# Antibody Fv designs against a Pseudomonadota RRM domain-containing protein

The starting design was an antibody Fv, with a heavy chain (HC) and a light chain (LC), set against a largely helical face of an RRM domain-containing protein from Pseudomonadota. All structures and binding effects described here were predicted by computation, and none was measured.

Target sequence: MLNRLAKLNSEDEIKQLIHQTLSTFGGVESIHIFQPTSDNPQRIALATMSNMEQASQVSNSLGLRAFGHKSLIIPLLRPDI

Starting design: VH: QVQLQESGAEVMKPGASVKISCKATGYNLTDYWMEWMKQRPGGGLEYIGEISARFDTEYYNEKFKGKATFTADTSSNTAYMQLSSLTSEDSAVYYCARSLMVIDYWGQGTTLTVSS VL: DIELTQSPATLSVTPGDSVSLSCRASQSVEKFLHWYQQKSHEPPRLLIKYASTLESGIPSRFSGSGSGTDFTLSINSVETEDFGMYFCGQDLDDPLTFGGGTKLEIK

A model of the two together, with the target as the first chain:
């Protein structure tokens, strides 16, 4: 999954891939993309699942870092200037 | 029931091209990425690349750029790999496999023999 | 490319023995390491995903452990249908790569 996110050209495509992938575990409430800053050059997506059990299954299966009870941090690669 | 049906074995001459098909049944081709692998005698698996019909995007392992070309036909639910400028080094079994979270189903394989 | 090194190359056992197969990555693949079984003249079959998660329909005598660079596939009480090739594969980074395999054979 992560290796594919770098192959997509738009935030809509990135959100679609994340939604497609995470929907195999259950409902996806939201996906938010956070732009890099000078202090934190890493783009991330924050994906929120419909419930804690689904988010836990995603975290365990994909090794993604949890955020709160229902959310997951997904690192996004960004080309350097 | 998920199935990936590859086209039959091929015997080809050096310099020719071949197109291997991989028909998906039991799921929509656009819901998964299609991976392609090469397995030479002796057992090693090599990754050729992948295609997404949903995102209209392809990735090729550097070793196979210019050798392999992927296409997909969503109306027939079939993915294709073309191998060009065949040499004896291209003799192998070629697999298609689907992937969303992980590669979870493999086709039966297509044996390619390239000989003069 | 991330190189996966499997050991041993061949493992000869009697049915009922318990065995462990090793896969080492040249750099961290986190938990993005999967185990496949390939019997003679068959395609690979997924056994273990994400280092330790058993694929649906795979017998519980199979288990996986590890993260980062060192991974182990364990078979508790080998059965006759378990003989064949075992490959590890990583999908953290492109290109995807596979180990050279371990042949599990009857002693």
């Amino acid at each position: 999954m992560l290796n594919r996110l770098a192959k997509l050209n738009s935030e809509d495509e990135i959100k679609q891939l994340i939604h497609q992938t995470l929907s195999t575990f259950g409902g996806v409430e939201s996906i938010h993309i956070f732009q890099p800053t000078s202090d934190n050059p890493q783009r991330i997506a924050l994906a929120t699942m419909s419930n804690m059990e689904q988010a836990s299954q995603v975290s365990n299966s994909l090794g993604l870092r949890a955020f709160g009870h229902k959310s997951l941090i997904i690192p996004l690669l960004r080309p350097d200037i | 029931q998920v199935q990936l049906q590859e086209s039959g074995a091929e015997v080809m001459k050096p310099g020719a091209s071949v197109k291997i098909s991989c028909k998906a049944t039991g799921y929509n081709l656009t819901d998964y990425w299609m991976e392609w692998m090469k397995q030479r005698p002796g057992g090693g698996l090599e990754y050729i690349g992948e295609i997404s019909a949903r995102f209209d995007t392809e990735y090729y392992n550097e070793k196979f750029k210019g050798k392999a070309t992927f296409t997909a036909d969503t109306s027939s639910n079939t993915a294709y790999m073309q191998l060009s400028s065949l040499t004896s080094e291209d003799s192998a079994v070629y697999y298609c496999a689907r992937s969303l979270m992980v590669i979870d189903y493999w086709g039966q394989g297509t044996t390619l023999t390239v000989s003069s | 490319d991330i190189e996966l090194t499997q050991s041993p190359a061949t493992l000869s056992v009697t049915p009922g023995d318990s065995v462990s197969l090793s896969c080492r990555a040249s750099q961290s693949v986190e938990k993005f390491l999967h185990w496949y079984q390939q019997k003679s003249h068959e395609p690979p079959r997924l056994l273990i995903k994400y280092a330790s998660t058993l694929e649906s329909g795979i017998p519980s005598r199979f288990s996986g452990s590890g993260s980062g660079t060192d991974f182990t596939l364990s078979i508790n009480s080998v059965e006759t249908e378990d003989f064949g090739m075992y490959f590890c594969g990583q999908d953290l980074d492109d290109p995807l790569t596979f180990g050279g395999g371990t042949k599990l054979e009857i002693k």

Numbering is sequential along each chain and follows no antibody scheme. Binder residues are marked HC or LC; all others are the target's.

HC W33, E35, E50, S99 and L100 surrounded target R4, while HC E50, HC Y59 and LC D94 met K7. HC F55 lay against L8, E13, Q16 and L17, and HC M101 against T21, F25 and L62. LC F32 covered L2, and LC Y50 covered S61 and L62. Each design below was built on the incumbent, the best so far, and compared with it.

## 1. HC W33I

HC W33, in CDR-H1, rested against target R4. The predicted effect of HC W33I was much weaker binding, and the incumbent stayed. No reliable pose emerged. An indole offers arginine a broad face for cation–π contact, which isoleucine probably could not replace.

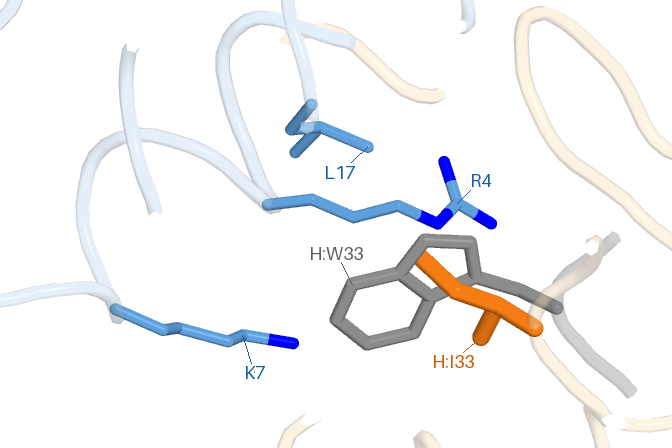
HC W33I with target R4, K7 and L17; in the close-ups, the old side chain is gray, the new one orange and the target's residues blue. These views use one predicted model apiece and draw its polar contacts as dashes; the text counts only contacts that most of the models share.

## 2. HC F55V and HC L100P

HC F55, in CDR-H2, covered target L8, E13, Q16 and L17. HC L100, in CDR-H3, lay on Q20 and T21 and hydrogen-bonded to R4 through its backbone. In summary, the pair was a large predicted setback and was dropped. The complex could not be modelled with confidence. Valine has less reach than phenylalanine and proline constrains the backbone, so either change could have been responsible.

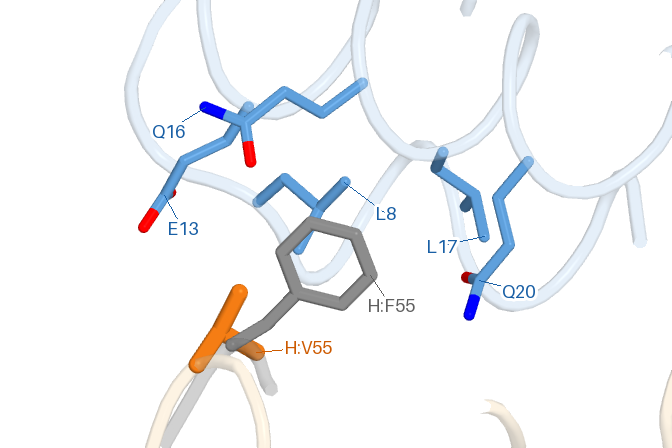
HC F55V, laid onto the earlier design's pose, with target L8, E13, Q16, L17 and Q20.

## 3. HC S99L and LC K31R

HC S99, in CDR-H3, hydrogen-bonded to target R4, while LC K31, in CDR-L1, had no consistent contact. Together the changes improved predicted binding, and this design became the incumbent.

HC L99 now pressed against R4, and LC R31 grazed G63. HC E35 and E50 lost their salt bridges to R4, with HC E50 packing against it instead. A snug fit around the arginine may have outweighed charge pairing, but neither change can be credited alone.

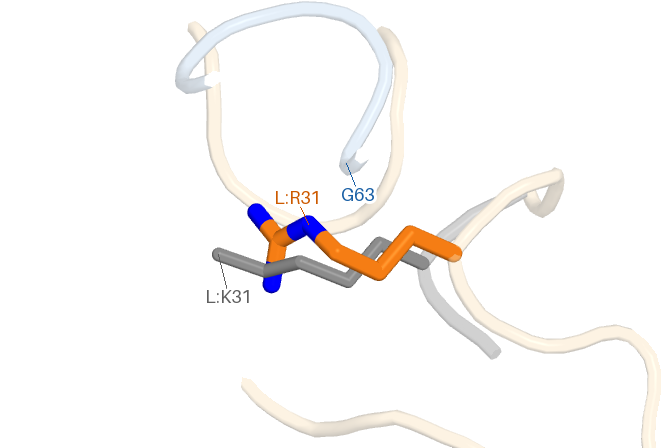
LC K31R with target G63.

## 4. LC T53H

LC T53, in CDR-L2, made no lasting contact with the target. Carrying LC T53H, the binder was impaired in predicted binding, so threonine stayed. The histidine leaned on target N60 and hydrogen-bonded to its backbone. These added contacts did not explain the loss.

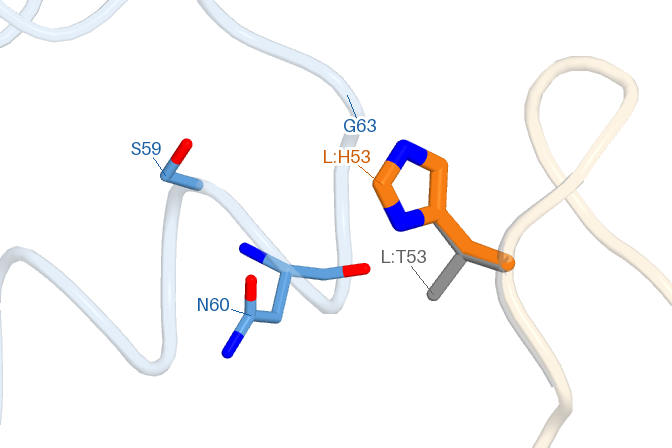
LC T53H, with the old binder laid onto the new pose, and target S59, N60 and G63.

## 5. HC L99S and HC M101F

In CDR-H3, HC L99 lay against target R4, and HC M101 against T21, F25 and L62. The computed outcome for this pair was a heavy loss, and neither change was kept. No dependable pose was found. HC S99 had been compatible with a pose in the starting design, which cast suspicion on the rigid, bulky phenylalanine, though it was not tested alone.

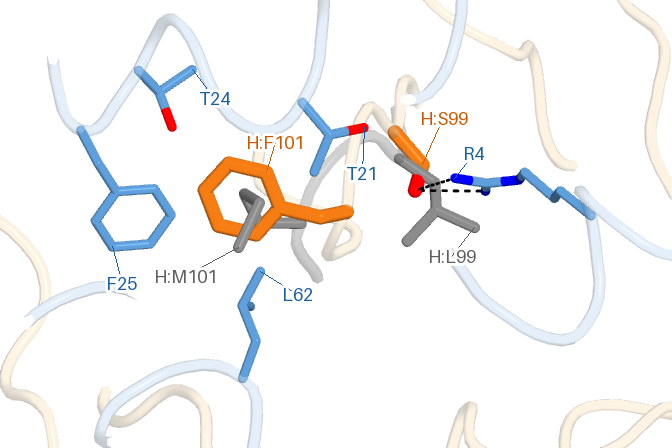
HC M101F and HC L99S with target R4, T21, T24, F25 and L62.

## 6. HC T57I

HC T57, in CDR-H2, only brushed target K7. HC T57I made predicted binding stronger and joined the incumbent. Isoleucine settled against both K7 and L8. It kept threonine's β-branched shape while adding nonpolar surface, which probably suited the leucine and the hydrocarbon stem of the lysine.

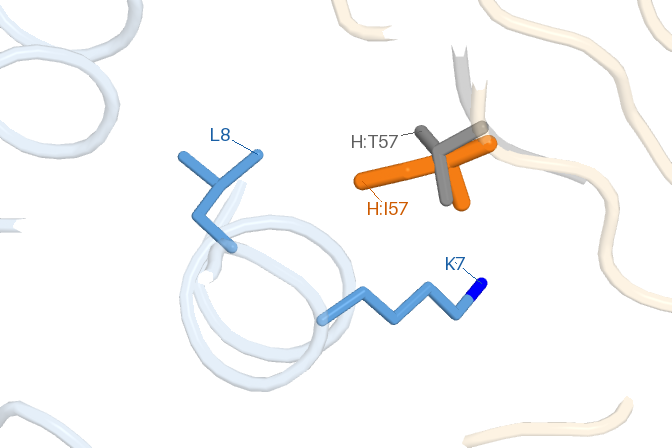
HC T57I with target K7 and L8.

## 7. HC R54W

HC R54, in CDR-H2, rested on target Q20. With HC R54W, predicted binding was neither clearly stronger nor weaker, and arginine was retained. Tryptophan hydrogen-bonded to Q16 instead. Trading one glutamine contact for another apparently made little difference.

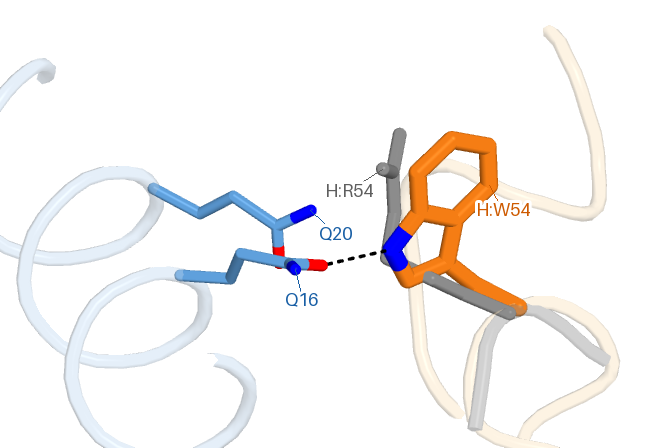
HC R54W with target Q16 and Q20.

## 8. HC W33E and HC L99Q

HC W33 lay against target R4 and K7, and HC L99 against R4. The prediction for this pair amounted to a severe setback, and both changes were discarded. The design had no credible pose. Polar side chains might seem to suit a basic patch, but these removed nonpolar surface around R4; their separate shares in the loss were unclear.

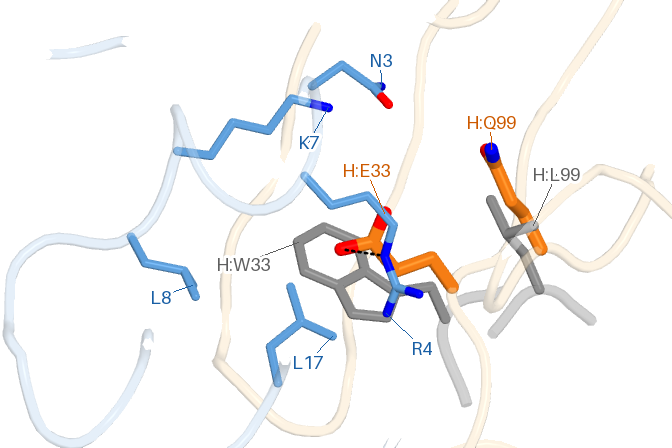
HC W33E and HC L99Q with target N3, R4, K7, L8 and L17.

## 9. LC T53V and LC D91M

LC T53 now skimmed target S61, and LC D91, in CDR-L3, lightly met M1 and N3. The pair weakened predicted binding and was not adopted.

LC V53 still skimmed S61, LC M91 just reached R4, and LC F32 gained contact with L62. HC E35 and E50 regained their salt bridges to R4, but that residue lost its packing with HC E50 and its hydrogen bond to the HC L100 backbone. HC M101 also left T24. The rearrangement around R4 may have been the cost, though it could not be assigned to either change.

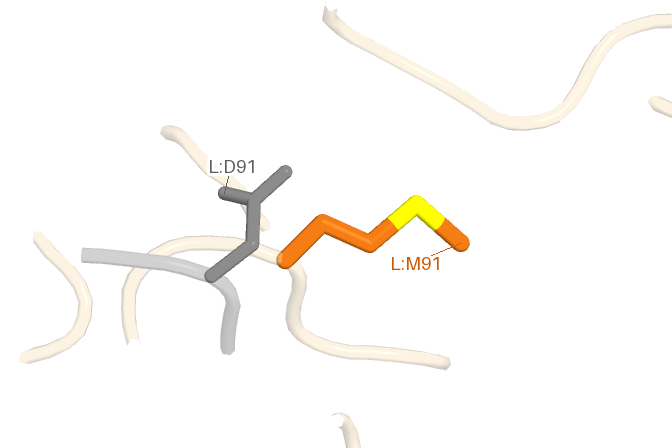
LC D91M, with no target residue close enough to be drawn.

## 10. HC W33E

This design replaced only HC W33, whose ring lay against target R4 and K7. With HC W33E, the binder was greatly impaired in predicted binding, and tryptophan stayed. It could not be placed reliably on the target, so this change was damaging even without HC L99Q. Given the isoleucine result, neither an opposite charge nor a smaller hydrophobe appeared to substitute for the ring.

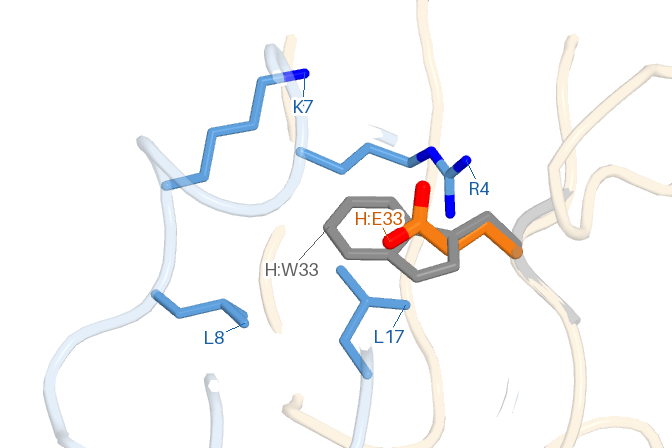
HC W33E, laid onto the earlier design's pose, with target R4, K7, L8 and L17.

## 11. HC M101L

HC M101 lay across target T21, T24 and F25. The predicted outcome for HC M101L was a gain, and it was carried forward. Leucine packed on F25 alone, so broader contact was not the explanation. A compact, less flexible side chain may have fitted the aromatic ring at a lower cost in conformational freedom.

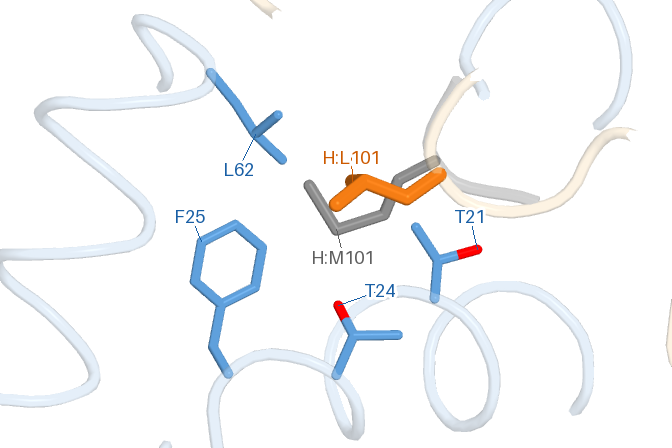
HC M101L with target T21, T24, F25 and L62.

## 12. HC D31E

HC D31, in CDR-H1, was by now in only faint contact with target Q20. HC D31E made predicted binding little different, and the incumbent stood. Glutamate met Q20 just as faintly, keeping the charge without apparently using its extra length.

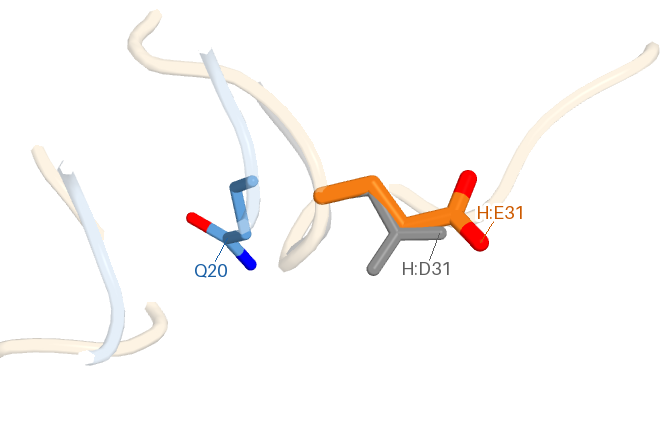
HC D31E with target Q20.

## 13. HC I57S

HC I57 sat against target K7 and L8. The expected effect of HC I57S was far weaker binding, so isoleucine remained. No trustworthy pose resulted. Predictions here ranked isoleucine above threonine and serine last, suggesting that the site rewarded nonpolar bulk.

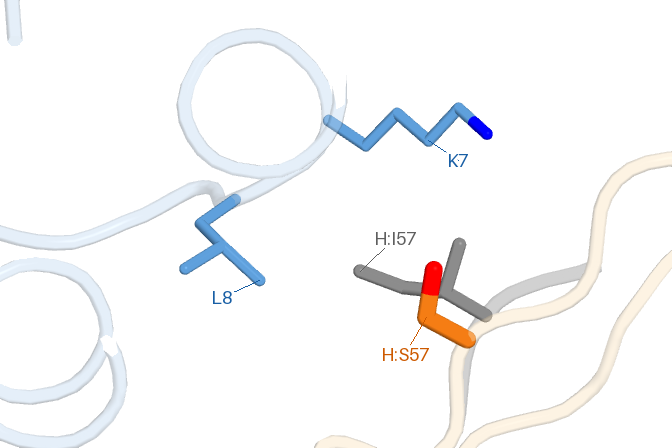
HC I57S with target K7 and L8.

## 14. HC L100F

HC L100 lay on target Q20 and T21, with its backbone hydrogen-bonded to R4. In sum, HC L100F was a major predicted setback and was set aside.

Phenylalanine lost those contacts and rested on T24. HC L101 picked up T21, and the HC D31 backbone bonded to Q20, without making up the loss. The larger ring probably did not fit leucine's place and shifted the loop's hold on R4.

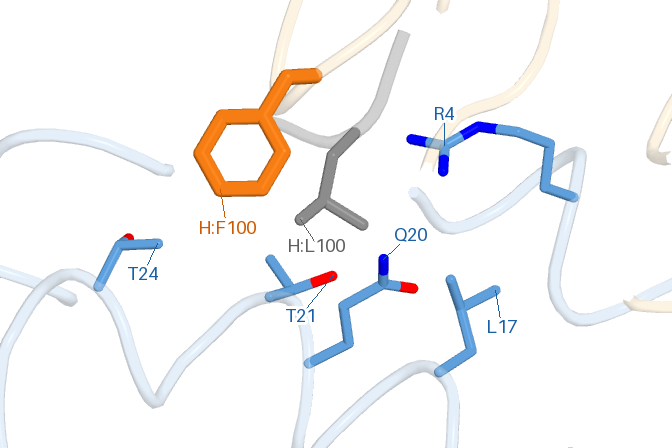
HC L100F with target R4, L17, Q20, T21 and T24.

## 15. LC D94L

LC D94, in CDR-L3, lay against target N3, hydrogen-bonded to it and formed a salt bridge with K7. LC D94L sharply weakened predicted binding, and aspartate was kept. The pose became uncertain. Leucine can form neither polar interaction with its side chain, which likely accounted for the loss.

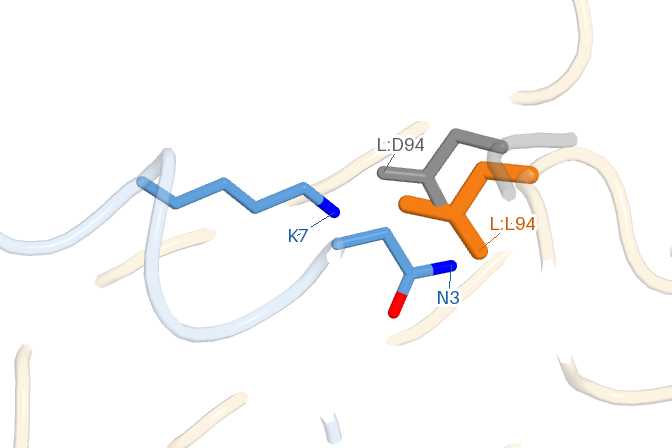
LC D94L with target N3 and K7.

## 16. HC L101S and LC Y50E

HC L101 rested on target F25, and LC Y50, in CDR-L2, on S61 and L62. Carrying both changes, the binder fell far below the incumbent in predicted binding, and they were dropped.

HC S101 only grazed T21 and T24, while LC E50 still met S61 and L62. LC R31 lost its contact with G63, and LC F32 its contact with L2. Both changes put more polar groups beside a hydrophobic patch, so either could have loosened this side of the interface.

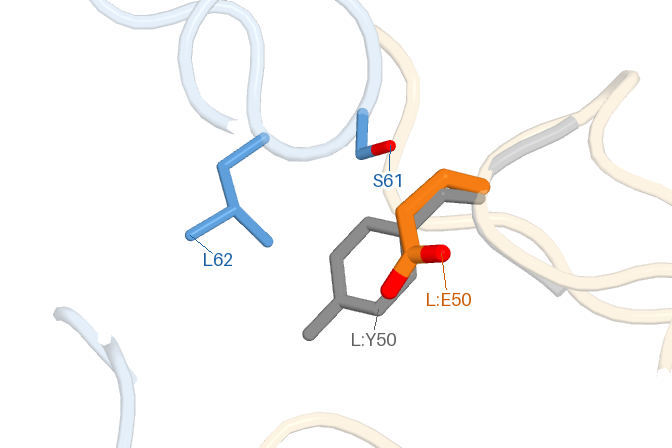
LC Y50E with target S61 and L62.

## 17. LC L92V

LC L92, in CDR-L3, lightly touched target L2 and N3. Against the incumbent, the computed outcome for LC L92V was a loss, and leucine stayed. Valine reached only N3, and LC R31 came away from G63. The longer side chain may have helped seat the light chain despite its slight direct contact.

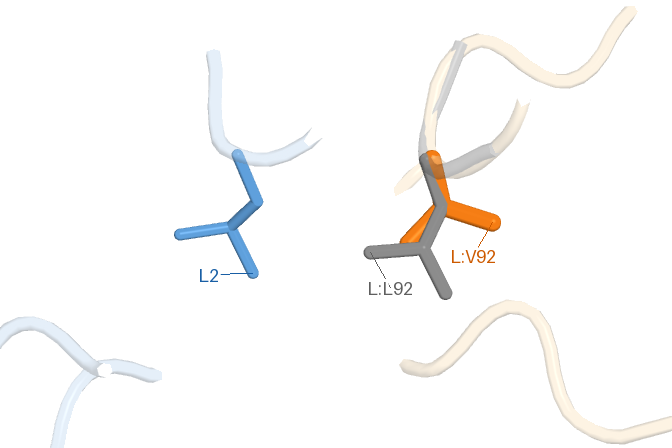
LC L92V with target L2.

## The final design

The best design was the one from design 11, carrying HC T57I, HC S99L, HC M101L and LC K31R. Its predicted binding was far better than the start's, and its interface was modelled with confidence. In that model, LC R31 hydrogen-bonded to the backbone of target N60 and S61 and lay against L62 and G63, while HC R54 hydrogen-bonded to Q16.

Final sequence: VH: QVQLQESGAEVMKPGASVKISCKATGYNLTDYWMEWMKQRPGGGLEYIGEISARFDIEYYNEKFKGKATFTADTSSNTAYMQLSSLTSEDSAVYYCARLLLVIDYWGQGTTLTVSS VL: DIELTQSPATLSVTPGDSVSLSCRASQSVERFLHWYQQKSHEPPRLLIKYASTLESGIPSRFSGSGSGTDFTLSINSVETEDFGMYFCGQDLDDPLTFGGGTKLEIK

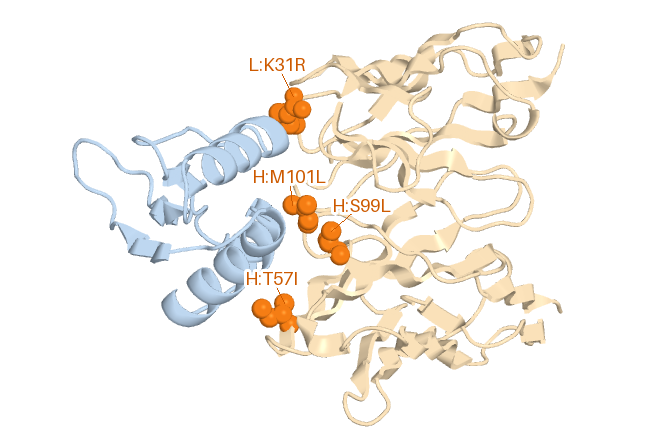
The whole final complex, with the target pale blue, the binder pale orange and the side chains that differ from the start as orange spheres.

## What the predictions favored for this target

Target R4 and K7 were central. The predictions favored tryptophan at HC 33 against both, branched nonpolar isoleucine at HC 57 against K7 and L8, and aspartate at LC 94 for N3 and K7. HC E50 also paired with K7. Leucine at HC 100 kept the backbone bond to R4, and leucine at HC 101 suited F25. HC L99 and LC R31 were favored as a pair. The aromatics HC F55, HC Y59, LC F32 and LC Y50 completed the interface, though none was varied alone.

The predictions argued against isoleucine or glutamate at HC 33, serine at HC 57, phenylalanine at HC 100, leucine at LC 94, valine at LC 92 and histidine at LC 53. HC 31 and HC 54 tolerated the changes tried. Overall, they favored close nonpolar packing around the target's basic side chains while preserving the charge pairing at K7; extra hydrogen bonds or salt bridges did not by themselves mark a better design.